Tuning an antibody against a YdeI/OmpD-associated protein

The target is a YdeI/OmpD-associated family protein from Actinomycetes: MRGRHLLGLSNANRQAAGVAIGDEVEVEVELDTQPRVVVEPPDFARALDDDPVARAAYDGLAYSRKREHVRAIESAKSPDTRRRRIEKAIATLRD

The starting antibody Fv (each chain numbered sequentially, with H: for heavy, L: for light and no prefix for the target) is: VH: QVQLQESGAGLVKPSETLSLTCGVAGGSISDYNWSWIRQPPGKGLEWIGEIRRGGSTKYNPSLKSRVTISVDTSKSQFSLKLSSVTAADTAVYYCARPPKDPVLNRAFYYWGQGTLVTVSS VL: DIQMTQSPSILSASVGDRVTITCRASQSILYHLAWYQQKPGKAPTLVIYDSTKLKSGVPSRFSGTESGTEFTLTISSLQPDDFATYYCQQDLYRPETFGQGTKLEIK

Modelled complex:
Amino acid sequence: MRGRHLLGLSNANRQAAGVAIGDEVEVEVELDTQPRVVVEPPDFARALDDDPVARAAYDGLAYSRKREHVRAIESAKSPDTRRRRIEKAIATLRD
Amino acid sequence: QVQLQESGAGLVKPSETLSLTCGVAGGSISDYNWSWIRQPPGKGLEWIGEIRRGGSTKYNPSLKSRVTISVDTSKSQFSLKLSSVTAADTAVYYCARPPKDPVLNRAFYYWGQGTLVTVSS
Amino acid sequence: DIQMTQSPSILSASVGDRVTITCRASQSILYHLAWYQQKPGKAPTLVIYDSTKLKSGVPSRFSGTESGTEFTLTISSLQPDDFATYYCQQDLYRPETFGQGTKLEIK
């Protein structure tokens, strides 16, 4: 539980679930049980649900790796680019 | 060219089980997802559910306790069972297939011709 | 479930007219909208997918647009073969859901 630093990033790390961190952290765990959940874009979730191998691989990734996939997908400027990035993510996950 | 054709009894008594089969020609049934969709006379379309390659199923929550979809690869067929039917289940029933790659979309590119099932005593 | 609301329910038009049918989703579905044409006694056939893309073989007089949660199907110069019922459908969320239909009738 120790060894983590909160360099003012805690608010920026809020999840879509809206969980707020409390400062008592509870002596040990206080609040700070902010869930580290990456919200799946619905079209990516659809693709994962349709590919059990990719779904299992994605579900096993660490938080930061999941976030990288989602950022790559959500930063796409067009539907065709977004679709291609989802395809790339699925292919990477099946490797 | 893929061809789909529904078959089964056109009349079912209330409280019994509606049972339909979709025959698939012109493609490998194990490579795709397959759906059932229904349309009450004079009304719109309702997705019932699908069986996916690999065998898993997804059902419309409004029906899921009564729906079973299965596949028989040796006969190139997939089936619908809907239990405990009432007059509200009278509809034309279609089988349908989306694209092979789920990233593309789930629009239904291929449809059977449809079969009317009437629920009546 | 995502509600898809079409308007109008019935549209009367003449050959050569420009007609527009509207479909509104109850929440964002991105671009994941399809349009189907259905003639009496027949199965639906896909006209447009991904909100704006024509299915192969569909005449170029058909087009689709999207703006937020509002989608349109336009036929630029109506032909006799175009009189049918049209349905929109979202395919992003399960259950996939359809609009209630727009019947396009000859005036």

All structures and binding effects here come from computation, not measurement.

Design 1. Could H:L104→W and H:N105→D, both in CDR-H3, cost the binder some grip? Result: Yes, the predicted grip loosens. Originally, the backbone of H:L104 hydrogen-bonds to R83, while H:N105 grazes R46. The variant has no reliable bound structure, so blame cannot be divided between the added bulk and the added charge.

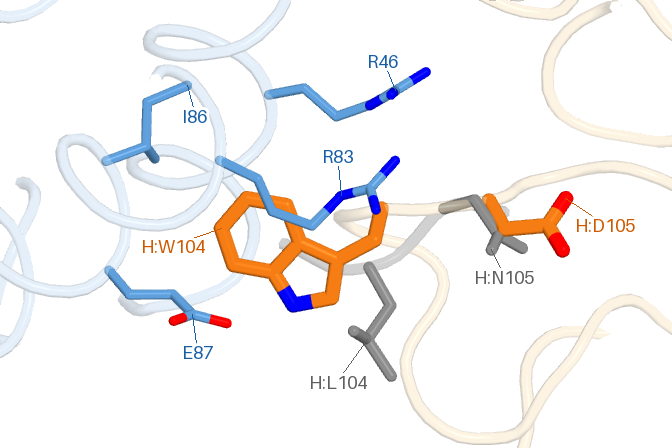
H:L104→W and H:N105→D near R46, R83, I86 and E87, with old side chains gray, new ones orange and target residues blue. These views use one predicted model apiece and draw its polar contacts as dashes; the discussion ignores those that don't recur across predictions.

Design 2. Is H:R106→D in CDR-H3 with L:L92→W in CDR-L3 an upgrade? Result: No, a large predicted downgrade. H:R106 had a salt bridge to D50, and L:L92 rested against P42 and D43. The new arrangement is uncertain, but aspartate could repel D50, and tryptophan could crowd the leucine's spot.

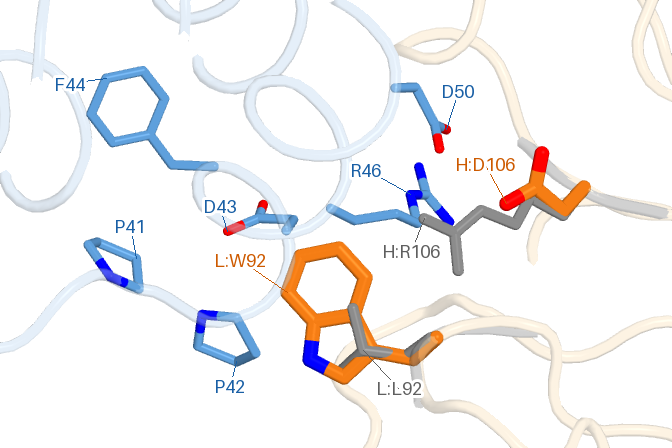
H:R106→D and L:L92→W, overlaid on the earlier complex near P42, D43, R46 and D50.

Design 3. True or false: H:L104→F alone changes binding very little. Result: False; predicted binding deteriorates sharply. Phenylalanine could in principle keep leucine's backbone hydrogen bond to R83, yet the variant cannot be placed with confidence. Together with design 1, this suggests that aromatic rings fit poorly here.

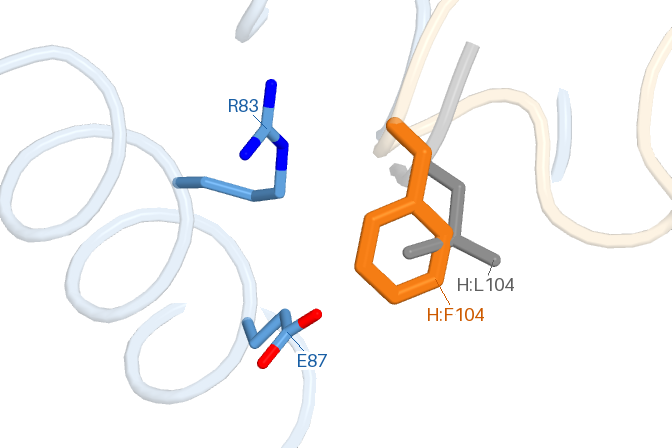
H:L104→F beside R83 and E87.

Design 4. Sort L:L92→K into one of three bins: stronger binder, weaker binder, or no change. Result: A much weaker binder, as modelled. Lysine might seem a good partner for acidic D43, but no dependable complex emerges. Leucine's branched, nonpolar surface probably suits the patch at P42 and D43 better.

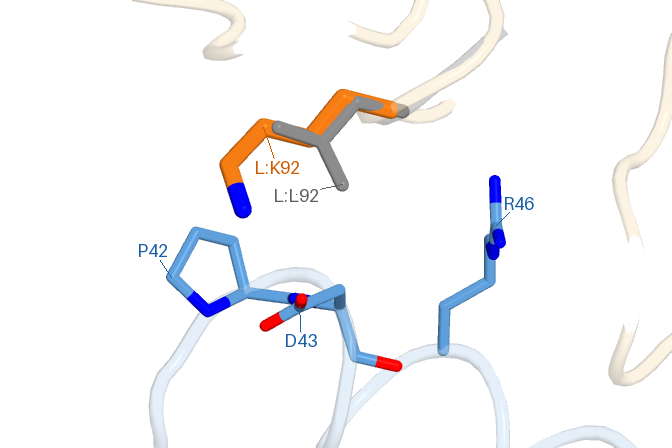
L:L92→K, overlaid on the earlier complex near P42, D43 and R46.

Design 5. Could L:L30→N in CDR-L1 loosen the binder's hold? Result: Yes, the computed hold loosens greatly. The leucine only brushes P42, D43 and R82, and the variant's placement is unresolved, so the contacts do not explain so large a loss.

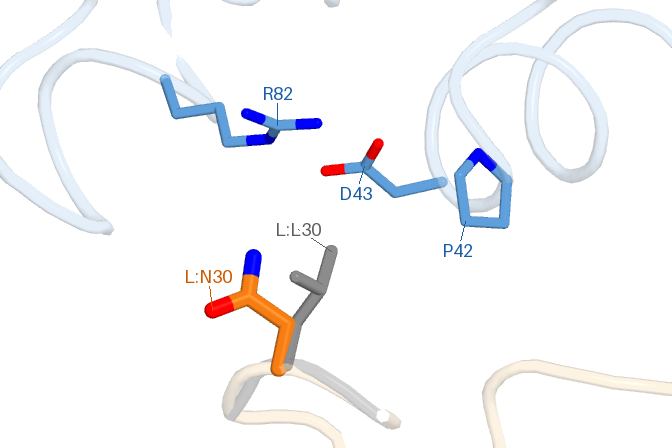
L:L30→N, overlaid on the earlier complex near P42, D43 and R82.

Design 6. Is H:N105→E, paired with L:D91→Q in CDR-L3, an upgrade? Result: Yes, a predicted upgrade. L:Q91 gives up aspartate's salt bridge to R46 but keeps the backbone hydrogen bond, while the faint contact at H:105 moves from R46 to R83. R46 also gains a backbone hydrogen bond from L:L92 and packing from L:R94, although H:R106 loses its bridge to D50. A better fit around R46 may outweigh the lost charge pairs, but neither swap can claim the credit alone. Both are carried forward.

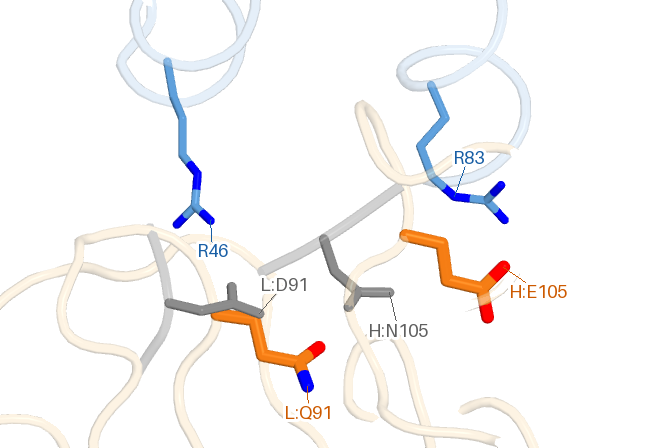
H:N105→E and L:D91→Q with R46 and R83.

Design 7. True or false: compared with the best design so far, H:K58→Y in CDR-H2 makes little difference. Result: False; modelled binding improves. Lysine hardly reached D50, whereas tyrosine hydrogen-bonds to the backbone of D49. Its rigid ring may hold the hydroxyl in place more steadily than lysine holds its flexible tip. The swap is kept.

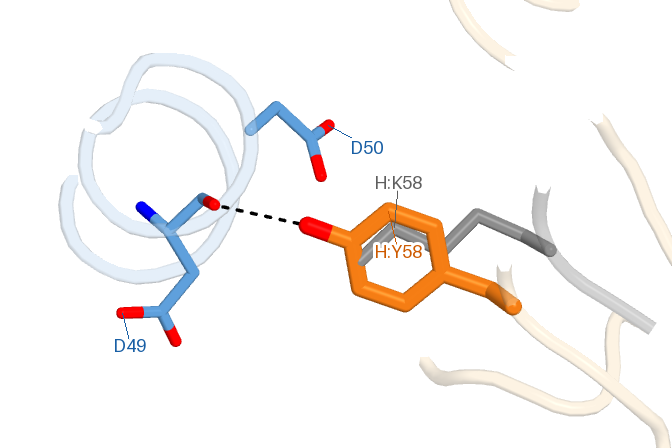
H:K58→Y beside D49 and D50.

Design 8. Where does L:E96→Y in CDR-L3 belong: stronger binder, weaker binder, or no change? Result: A far weaker binder is predicted. Glutamate formed a salt bridge with R46, which neutral tyrosine cannot replace. That is the likely cause, though the variant yields no trustworthy structure to check.

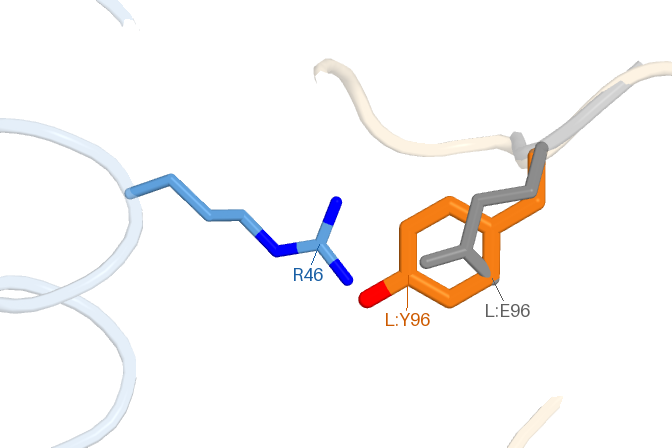
L:E96→Y, overlaid on the earlier complex near R46.

Design 9. Could H:G54→N in CDR-H2 cost the binder some grip? Result: No, the predicted grip tightens greatly. Glycine had no consistent contact, and asparagine only skims D50 and P52. Farther away, H:V103 gains packing against A47 and I90, and H:R106 leaves the like-charged R46, although H:R52 draws nearer to it. The benefit may therefore come from the wider interface settling differently. This becomes the best design so far.

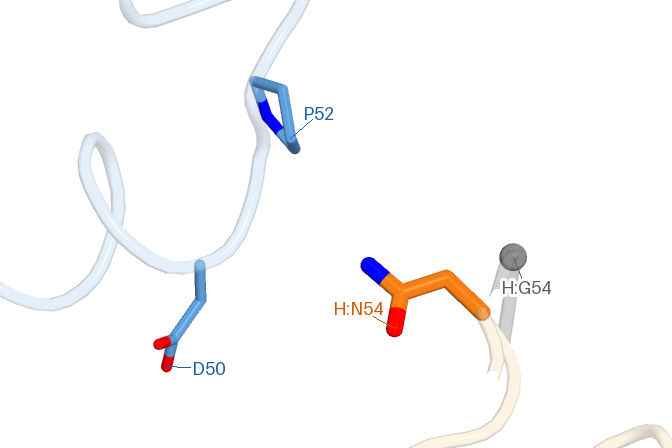
H:G54→N beside D50 and P52.

Design 10. Is H:V103→I in CDR-H3 an upgrade? Result: No, a computed downgrade. Valine nestles against A47, E87 and I90; isoleucine retains only E87, and neighboring H:P102 loses its own contact with E87. The site seems too snug for even one extra carbon, so valine stays.

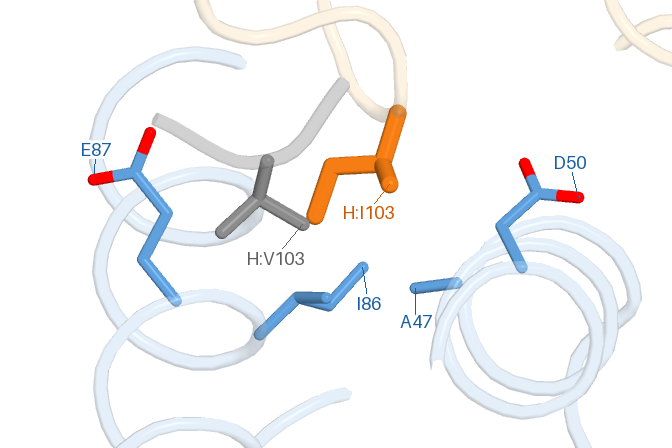
H:V103→I near A47, D50, I86 and E87, with the old binder overlaid on the new complex.

Design 11. True or false: H:R106→L leaves binding about where it is. Result: False; binding is expected to deteriorate. In the best design so far, this arginine lies against R83 despite their shared charge. Leucine finds no lasting partner, H:P102 slips off E87, and H:V103 loses A47 and I90. Arginine's long reach may help seat the whole loop.

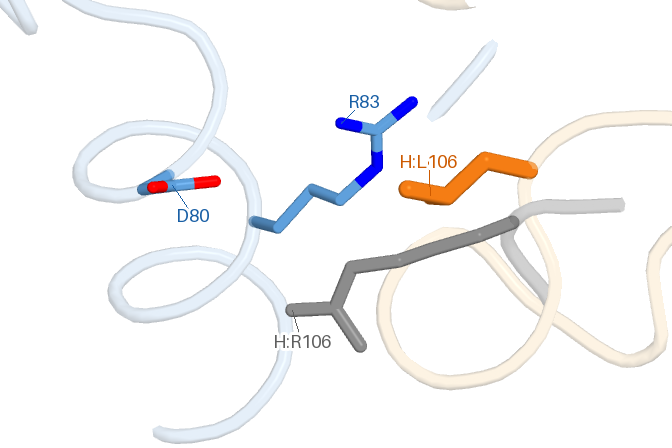
H:R106→L near D80 and R83.

Design 12. Which bin fits H:E105→V: stronger, weaker, or unchanged? Result: Weaker, by prediction. The backbone hydrogen bond from H:E105 to R83 fades to a glancing touch. H:L104 gains packing on R83, but H:P102 and H:V103 lose contacts and H:R106 returns to R46. Valine branches close to the backbone and may favor a different loop shape.

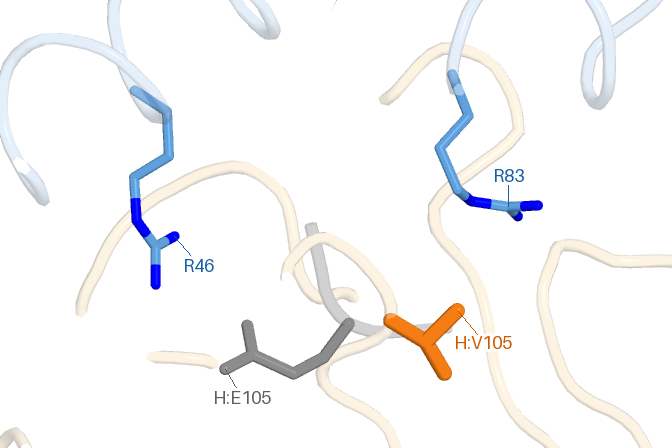
H:E105→V with R46 and R83.

Design 13. Could H:R52→Y in CDR-H2 weaken the binder's grip? Result: Yes, the modelled grip loosens a great deal. Tyrosine still presses against D50, but a hydrogen bond replaces arginine's salt bridge, and packing thins from H:P102 through H:L104. A new bridge between H:E50 and R46 does not make up the loss. D50 appears to prefer a positive partner here.

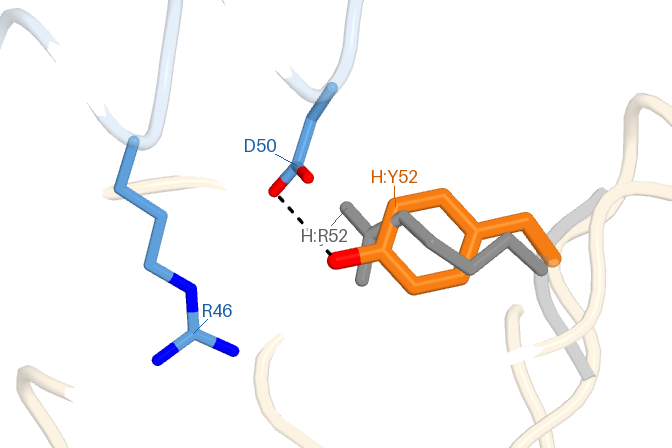
H:R52→Y beside R46 and D50.

Design 14. Is H:R52→Y an upgrade when combined with H:R106→Y? Result: No, a steep predicted downgrade from the best design so far. H:Y106 trades arginine's contact with R83 for packing on R46, and both tyrosines hydrogen-bond to D50. However, the H:R52 salt bridge is gone, H:V103 leaves A47 and I90, and H:E105 loses its bond to R83. Neutral hydrogen bonds seem a poor substitute for those interactions.

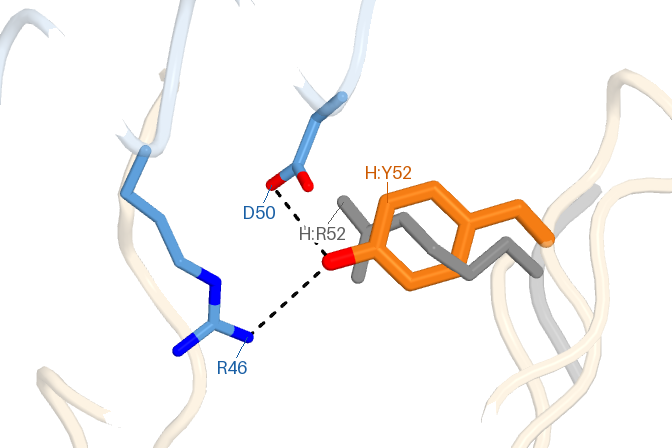
The H:R52→Y swap of this pair, with R46 and D50.

Design 15. True or false: H:R106→E has little effect on binding. Result: False; computed binding worsens. Reversing the charge next to R83 looks attractive, but glutamate makes no stable target contact. H:V103 loses E87 and I90, while H:L104 loses D43 and picks up E87. As in design 11, arginine's packing apparently outweighs its repulsion.

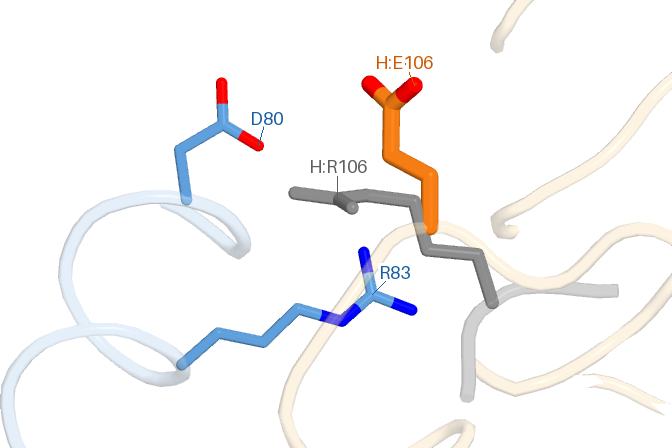
H:R106→E near D80 and R83.

The best overall is design 9, which carries H:G54→N, H:K58→Y, H:N105→E and L:D91→Q. Its interface is confidently modelled, and it is predicted to bind far better than the start.

Its sequence is: VH: QVQLQESGAGLVKPSETLSLTCGVAGGSISDYNWSWIRQPPGKGLEWIGEIRRNGSTYYNPSLKSRVTISVDTSKSQFSLKLSSVTAADTAVYYCARPPKDPVLERAFYYWGQGTLVTVSS VL: DIQMTQSPSILSASVGDRVTITCRASQSILYHLAWYQQKPGKAPTLVIYDSTKLKSGVPSRFSGTESGTEFTLTISSLQPDDFATYYCQQQLYRPETFGQGTKLEIK

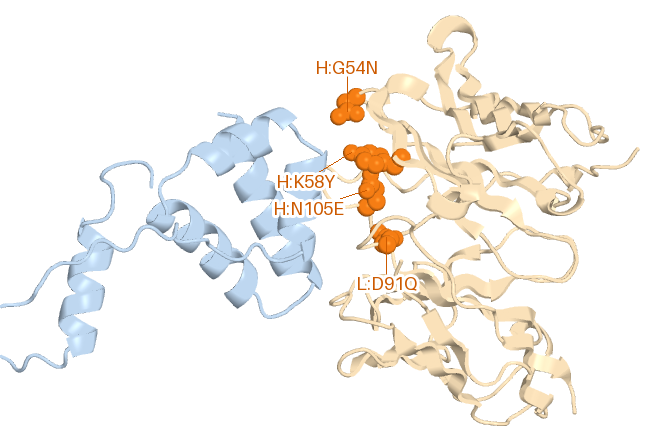
The whole final complex, with the target pale blue, the binder pale orange and side chains that differ from the start as orange spheres.

So what does this target want? On its helical surface, the predictions favor well-placed opposite charges: H:R52 and L:R94 for D50, L:E96 for R46, L:D50 for R83, and L:K53 for D80. Of these, H:R52 and L:E96 were swapped, and tyrosine is very costly at either.

They also favor aliphatic side chains of just the right size: H:V103 against A47, E87 and I90; H:L104 against D43, R46, A47 and I86; and L:L30 and L:L92 against P42 and D43. Around that core, they prefer arginine at H:106, the pairing of H:E105 with L:Q91, and H:N54 and H:Y58 in CDR-H2, although these last two are not among the main final contacts.

The changes to avoid, by these predictions, are extra bulk at H:103 or H:104, polar replacements for those light-chain leucines, and valine at H:105. Charge alone is an unreliable guide, because a swap that removes an apparent repulsion can also undo packing along CDR-H3.